Client: What is the starting design, and how does it sit?

Consultant: It is an antibody Fv against a VOC domain-containing protein from Actinomycetes. None of this is measured: the structures and effects all come from prediction.

Client: Here are the sequences, numbered sequentially along each chain, with HC for heavy and LC for light.

Target: MAGGRDPRTRLDALARRRQRMTVRGIDHVGVTVPDLDAATEFFARAFGAEVLYDTLPRAHGPKGGWATERRLGVPQGTAEVAVRMLRLPNGPGIELFEFSGPRQGGAALPCDLGWQHVALYVDDLDEALRMVMEAGGVWLSEPVPLPGPEAGERNRFAYCRTPWGGTVELLTYPDAQPYEKETDQRRWRP

Starting design: VH: EVQLVESGGGLVQPGGSLRLSCVASGFSLSYYPVNWVRQAPGKGLEWLSYINRDSSLIYYADSVKGRFTISRDNAKNSMYLQMNSLRAEDTAVYYCVRGGTDEDPDDGSIILGSWGQGTLVTVSS VL: DIVMTQSPLSLPVTPGEPASISCRSSQSLENDGIIYLDWYLQKPGQSPQLLIYLASNRDSGVPDRFSGSGSGTDFTLKISRVEAEDVGVYYCMQTVNGATFGQGTRLEIK

Computed backbone of the complex, before any changes:
Amino acid sequence: MAGGRDPRTRLDALARRRQRMTVRGIDHVGVTVPDLDAATEFFARAFGAEVLYDTLPRAHGPKGGWATERRLGVPQGTAEVAVRMLRLPNGPGIELFEFSGPRQGGAALPCDLGWQHVALYVDDLDEALRMVMEAGGVWLSEPVPLPGPEAGERNRFAYCRTPWGGTVELLTYPDAQPYEKETDQRRWRP
Amino acid sequence: EVQLVESGGGLVQPGGSLRLSCVASGFSLSYYPVNWVRQAPGKGLEWLSYINRDSSLIYYADSVKGRFTISRDNAKNSMYLQMNSLRAEDTAVYYCVRGGTDEDPDDGSIILGSWGQGTLVTVSS
Amino acid sequence: DIVMTQSPLSLPVTPGEPASISCRSSQSLENDGIIYLDWYLQKPGQSPQLLIYLASNRDSGVPDRFSGSGSGTDFTLKISRVEAEDVGVYYCMQTVNGATFGQGTRLEIK
């Protein structure tokens, strides 16, 4: 068998993997927010997000009841108040949800079980952090180097918080990353 | 083979209590919502209660709310109905019912896909 | 509370002929594009069995002579050619808010 460098053999293997897979990638990320209109404004100012469409316009009234509760796995008495799809300049959408109901916890800490954060690729990390602050977010630390397999002279990241306490990572990695020497697989890039 | 077997029915006086059990076999109950449904002799069907897979969502019919408690023990592949303050109108055959269909457990709707054979509860002086 | 009304309550049918059972709800059974209406059959001396779920989907093993249709508040179960084994009581049930059976339709061979 010839070595693994034949491009046609690799492309055939990738094609067979794609034909067997049912998942094609992240389509969007859902985010529960306390005020859908204020959250839209934050994402627009901080990250250049735009409204793509409303799945549930506020004017239509809340959507609740047993069917909604069972389908979403939310506590009894919970209703969807408004639902909106945002788009970023590139990549998956961000879907905003505003709920009403008797039981709603505050924003999870990064150490709580669940989805921890969303990472957004930016070209200028310092500028991106300033825009987050100006939009009402909270910057947690100065940019630091990306670790280990992601490291590079200009590869940096920082965490920040949305006004309602959600964690967002901002990162940039213009330099080659060490993991690339260990595999032909590559990260999805915006 | 999917099977649900109810037990614990019998004769009880008004005001009394009874605990029904349902044991599942041939599948893991932990993937499915479960229900209790009853049928008084010669009458139609009455849905009583629903509990989802992890017991985070529980519903009761108004006729039994406050008197009946549904529960499940996924480790024992079992579900239960605790019936308190029983009345003559509670006399019925009680069915445990697995929600969803064989291919789709569907926690998002109450589809009464697989029924037990029922256990008779008689509330009489 | 959602009220479910079936008609007719008694349905004598000649074998080989079609049958139609109506179910009407006091409120829409639609939520987010899904119709929460199911149909069950209880044959004499047996536990109920699922026939049709979410208005129009036949459960596995249910003959294709059974079909469900409808939207909003009006629903119909049709049997294209009634057979002797179809005898029993047919129930509709809503699950959009609460869970409520109709009062039942007894189908008999005349």

Consultant: The Fv sits on the target's helix from Trp66 to Arg71 and its flanking loops. HC Trp47, Tyr50, Leu57 and Tyr59 together cover target Trp66, Glu69, Arg70 and Gln76, while CDR-H3 reaches Arg70. LC Asp32 forms salt bridges with target Lys63 and Arg71, and the CDR-L3 backbone hydrogen-bonds to the helix.

Client: Should I expect HC D106I to leave binding intact, or change it?

Consultant: Change it, for the better, the prediction says. Neither side chain at this CDR-H3 position holds a steady contact with the target, so contacts don't explain the gain. This mutant becomes the working design.

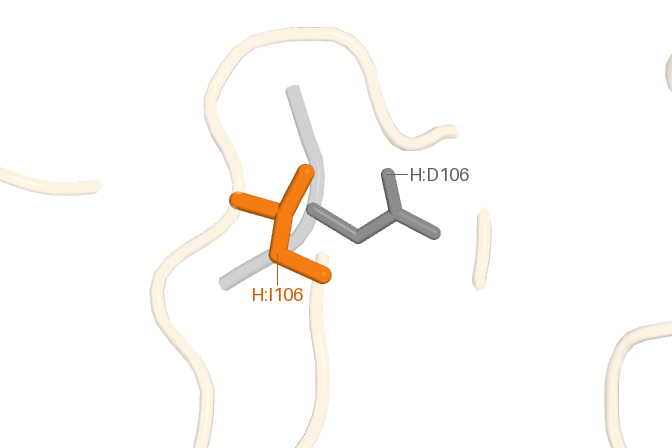
HC D106I, with the old side chain gray and the new one orange; target residues, blue in these close-ups, are too distant to appear. Throughout, dashed lines are the polar contacts of just the one model drawn; the text follows the consensus of the predictions, so the two can differ.

Client: Does the HC Y59W mutant lose affinity?

Consultant: Yes, a large loss is predicted. In CDR-H2, Tyr59 lies against target Trp66, Arg70 and Gln76 and hydrogen-bonds to Glu69. The mutant has no reliable placement, perhaps because the larger ring doesn't fit these surroundings.

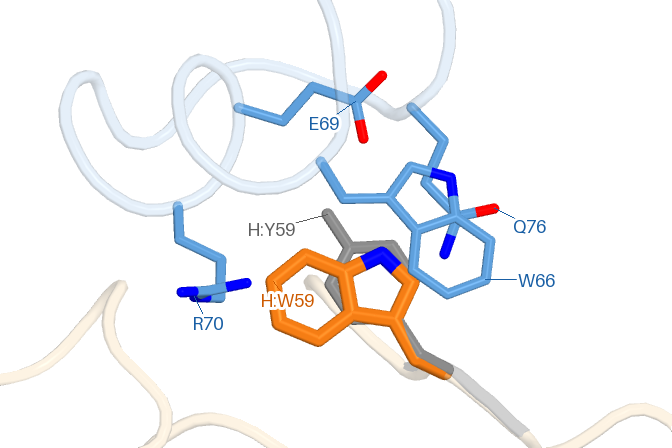
HC Y59W laid onto the earlier pose, with target Trp66, Glu69, Arg70 and Gln76.

Client: Tag HC S28I+Y59W with LC N31D+G98I: better, worse or tie?

Consultant: Better, as modelled, and all four swaps carry forward. HC Trp59 now keeps tyrosine's partners, including the Glu69 hydrogen bond. LC Asp31 trades asparagine's hydrogen bonds to target Thr68 and Arg71 for salt bridges with Lys63 and Arg71, a natural match of charges. LC Ile98 grazes target Trp66 and Gln76, while HC Ile28 has no lasting contact.

The pose also shifts. HC Tyr50 moves from target Arg70 to Trp66, HC Gly108 and Ile110 release Arg70, HC Leu57 reaches Gly73, and the HC Tyr60 backbone bonds to Gln76. That may make room for tryptophan, but no single swap can take the credit.

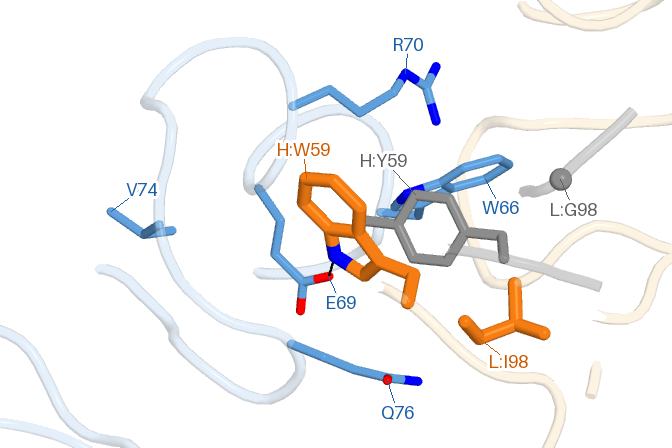
HC Y59W and LC G98I, with target Trp66, Glu69, Arg70, Val74 and Gln76.

Client: Would LC N97Q change binding?

Consultant: Yes, for the worse in the model, so Asn97 stays. Both amides only brush target Gly65 and Trp66 from CDR-L3, leaving the cause unclear.

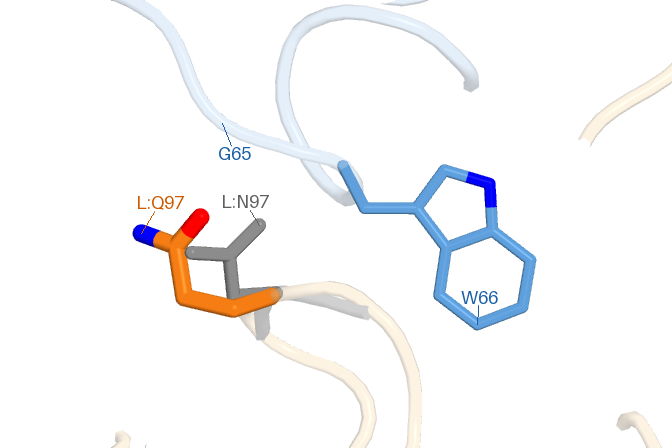
LC N97Q, the old binder laid onto the new pose, with target Gly65 and Trp66.

Client: Does HC P105Y cost affinity?

Consultant: Yes, a great deal is predicted to go. Neither residue steadily touches the target, but the pose shifts and HC Ile111 loses target Arg70. Proline restricts the backbone, so it may hold CDR-H3 in a useful shape.

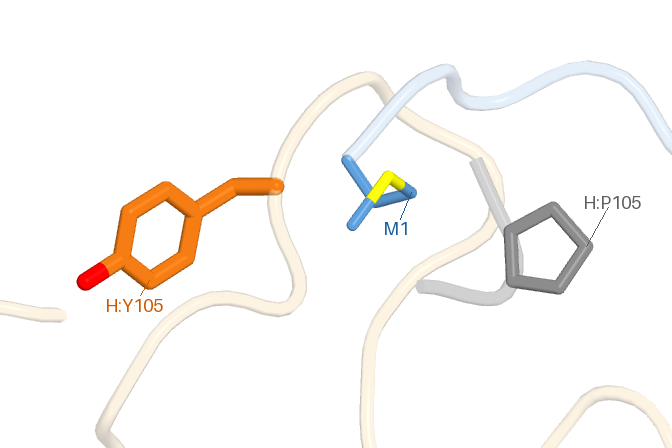
HC P105Y, the old binder laid onto the new pose, with target Met1.

Client: Better, worse or tie for HC L57W+I111R with LC D32G+Y36R?

Consultant: Far worse, by prediction, with no dependable pose. In the working design, HC Leu57 rests on target Gly73, Val74 and Pro75, and HC Ile111 on Trp66 and Arg70. LC Asp32 pairs with target Lys63 and Arg71, and LC Tyr36 contacts Ala67 and Arg71. Adding arginines and removing an acid near this positive patch could cause repulsion, though the swaps can't be judged separately.

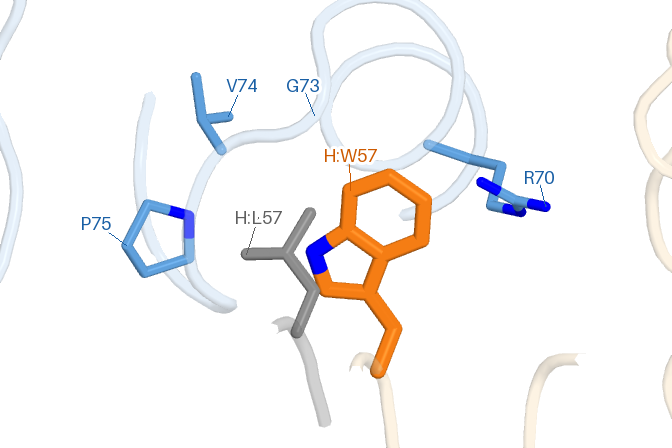
HC L57W, with target Arg70, Gly73, Val74 and Pro75.

Client: Should I expect HC Y50G to leave binding intact?

Consultant: Yes, about intact in the prediction. Glycine gives up the CDR-H2 ring's contact with target Trp66, which suggests that contact is dispensable here. A tie leaves the working design unchanged.

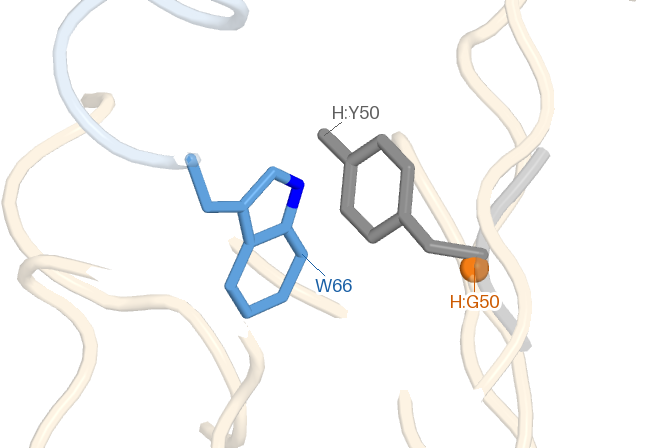
HC Y50G, with target Trp66.

Client: Does LC A99Y lose affinity?

Consultant: Yes, the computed loss is large, and the mutant finds no convincing pose. Ala99 in CDR-L3 sits against target Trp66, where there is probably room for a methyl group but not a ring.

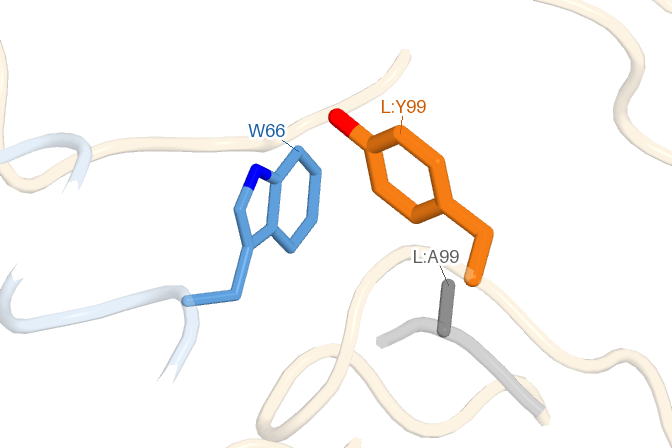
LC A99Y, with target Trp66.

Client: How would you tag LC D32S?

Consultant: A predicted tie, so Asp32 stays. Serine replaces the CDR-L1 salt bridges to target Lys63 and Arg71 with a hydrogen bond to Lys63. Neighboring LC Asp31 gains a hydrogen bond to target Thr68, and its charge may be enough for this patch.

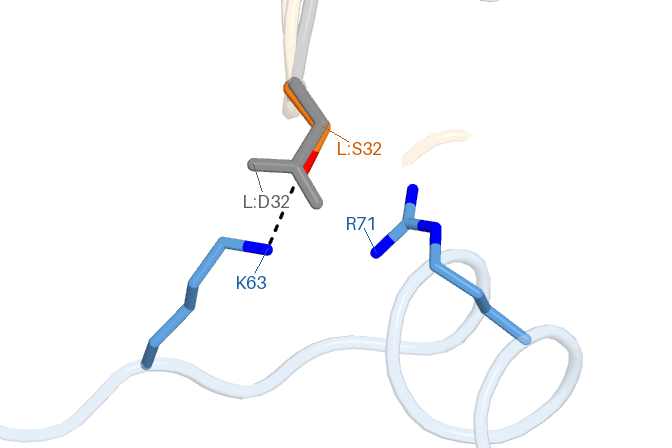
LC D32S, with target Lys63 and Arg71.

Client: Does LC Y36H leave binding intact, or change it?

Consultant: It is expected to leave it intact, and isn't adopted. Histidine still covers target Ala67 but lacks tyrosine's hydrogen bond to Arg71, so that bond seems to add little.

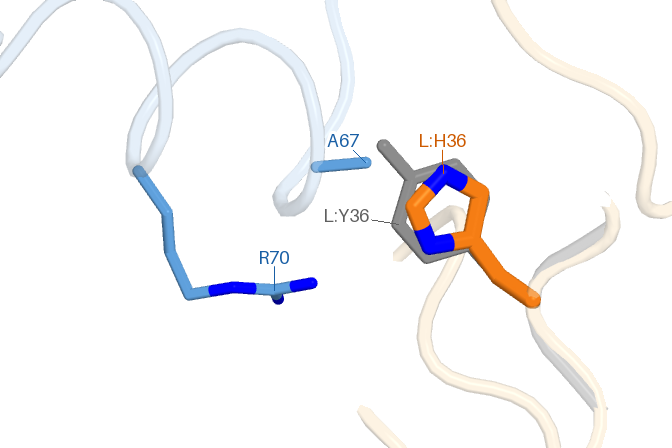
LC Y36H, the old binder laid onto the new pose, with target Ala67 and Arg70.

Client: Is affinity lost with HC W59Y+D107Y+I111A and LC T95S?

Consultant: Yes, sharply in the model, and no trustworthy pose emerges. HC Trp59, HC Ile111 and LC Thr95 all contact target Trp66 and Arg70, and each becomes smaller. HC Asp107 has no steady partner. Thinning the packing around the helix is a plausible combined cause.

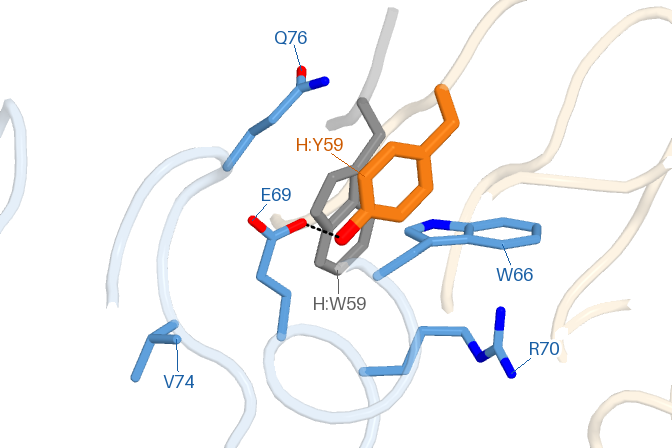
HC W59Y, with target Trp66, Glu69, Arg70, Val74 and Gln76.

Client: Which tag fits HC I58P?

Consultant: Better, as predicted, and it joins the working design. Both residues only skim target Gln76, but HC Tyr50 regains contact with Arg70. Proline may steady CDR-H2 between HC Leu57 and Trp59.

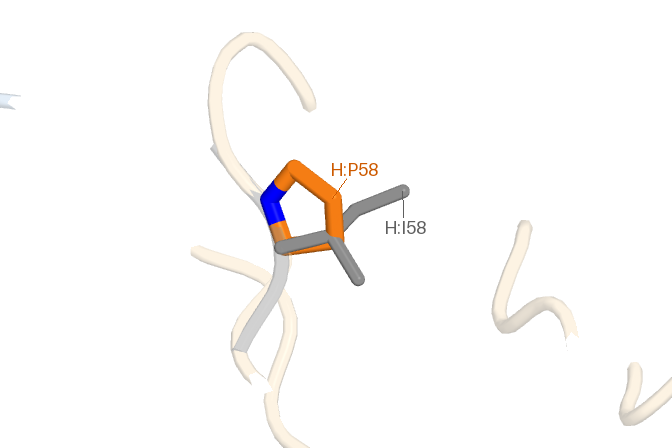
HC I58P, with no target residue near enough to draw.

Client: Should I expect HC D107Y to change binding?

Consultant: No, predicted binding holds, and Asp107 stays. Neither residue engages the target from this CDR-H3 position. That suggests this swap isn't the main problem in the earlier combination containing it.

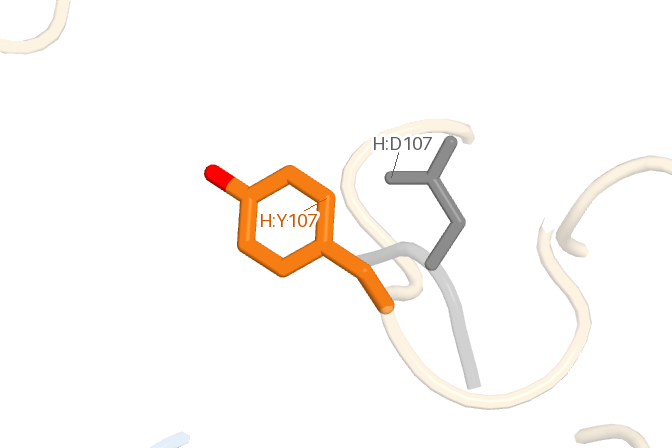
HC D107Y, with no target residue near enough to draw.

Client: Does HC Y50H+I111V with LC T95P+I98L lose affinity?

Consultant: Yes, modelled affinity falls. The smaller HC His50 and Val111 keep target Trp66 but both lose Arg70. LC Pro95 preserves threonine's contacts, including the backbone bond to Arg70. LC Leu98 adds target Gln76 to Trp66, and LC Tyr36 bonds to Arg71. Reduced packing on Arg70 may outweigh these gains, though no swap is isolated.

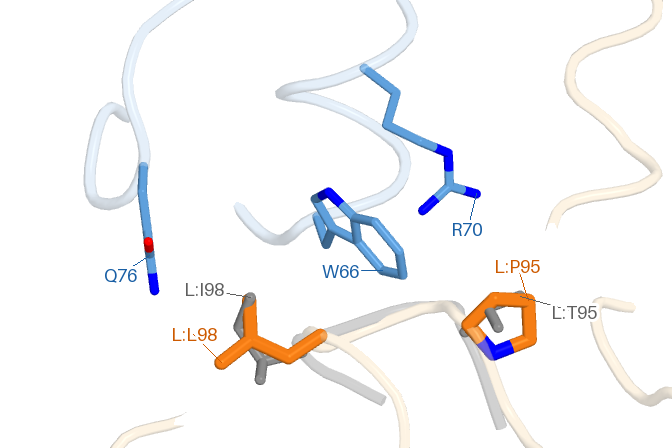
LC T95P+I98L, with target Trp66, Arg70 and Gln76.

Client: And your tag for LC N97Q on the current working design?

Consultant: A computed tie this time, so Asn97 remains. Asparagine now hydrogen-bonds to the backbone of target Trp66, whereas the longer glutamine only brushes Gly64, Gly65 and Trp66. The contacts don't explain why the swap costs less here.

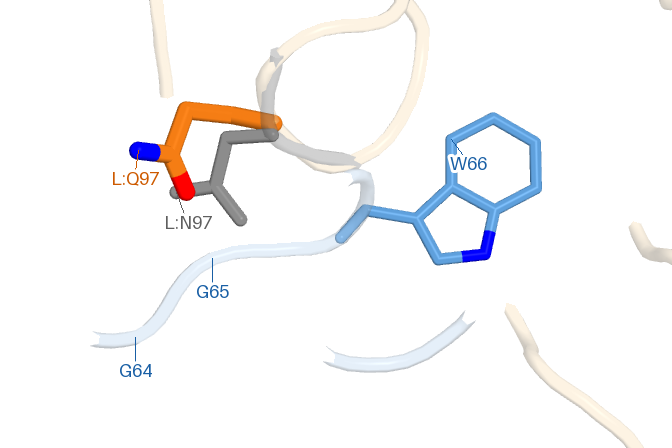
LC N97Q, with target Gly64, Gly65 and Trp66.

Client: Will LC D32Y leave binding intact?

Consultant: Yes, the prediction is about level, and Asp32 stays. Tyrosine lies against target Lys63 and Arg71 in place of the salt bridges, and aromatic rings can suit such long, positive side chains. As with serine, the charge here appears optional.

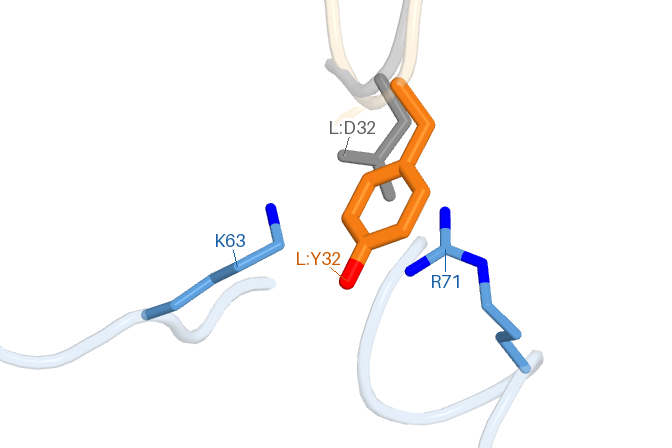
LC D32Y, with target Lys63 and Arg71.

Client: Does LC V96H lose affinity?

Consultant: No, predicted affinity is preserved, and Val96 stays. Both residues bond backbone to backbone with target Trp66 and Ala67, which probably explains the tolerance. LC Asp32 loses its salt bridge to Arg71 without evident cost.

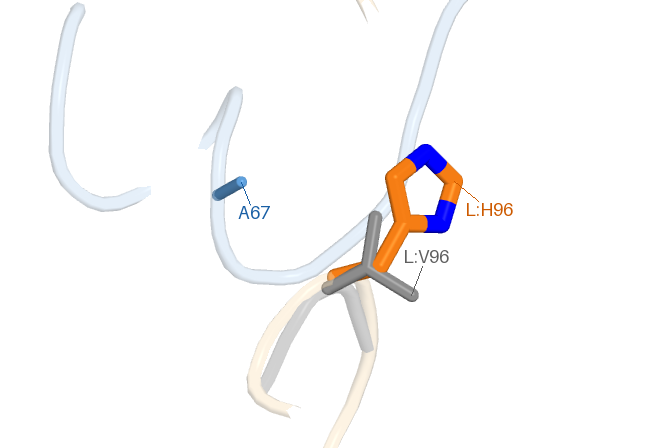
LC V96H, with target Ala67.

Client: Which design comes out best overall?

Consultant: The one with HC S28I+I58P+Y59W+D106I and LC N31D+G98I. It is predicted to bind far better than the start, with a confidently modelled interface.

Final design: VH: EVQLVESGGGLVQPGGSLRLSCVASGFILSYYPVNWVRQAPGKGLEWLSYINRDSSLPWYADSVKGRFTISRDNAKNSMYLQMNSLRAEDTAVYYCVRGGTDEDPIDGSIILGSWGQGTLVTVSS VL: DIVMTQSPLSLPVTPGEPASISCRSSQSLEDDGIIYLDWYLQKPGQSPQLLIYLASNRDSGVPDRFSGSGSGTDFTLKISRVEAEDVGVYYCMQTVNIATFGQGTRLEIK

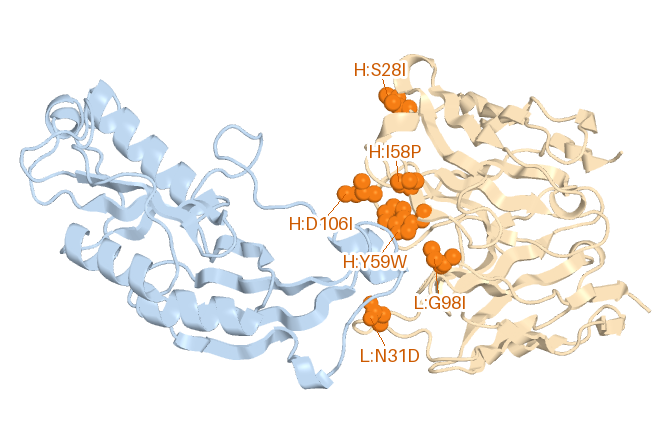
The final complex, target pale blue and binder pale orange, with side chains that differ from the start as orange spheres.

Client: So what does this target want from a binder?

Consultant: The predictions favor close, largely nonpolar packing around target Trp66 and Arg70. HC Trp47, Trp59 and Ile111 and LC Ile98 and a small Ala99 surround Trp66, with Ile111 also covering Arg70. HC Trp59 bonds to target Glu69, but is favored only alongside its companion swaps. HC Leu57 covers the target's Gly73 to Pro75 loop, and the backbone at LC 95 and 96 grips the helix.

Prolines are favored at HC 58 and 105, probably for loop shape. An acid at LC 31 suits target Lys63 and Arg71, while HC 50 and 107 and LC 32, 36 and 96 tolerate the single swaps tried. The predictions argue against a bulky ring at LC 99 and, less certainly because those swaps come in groups, against adding positive charge near the target's arginines or shrinking several side chains around Arg70 together.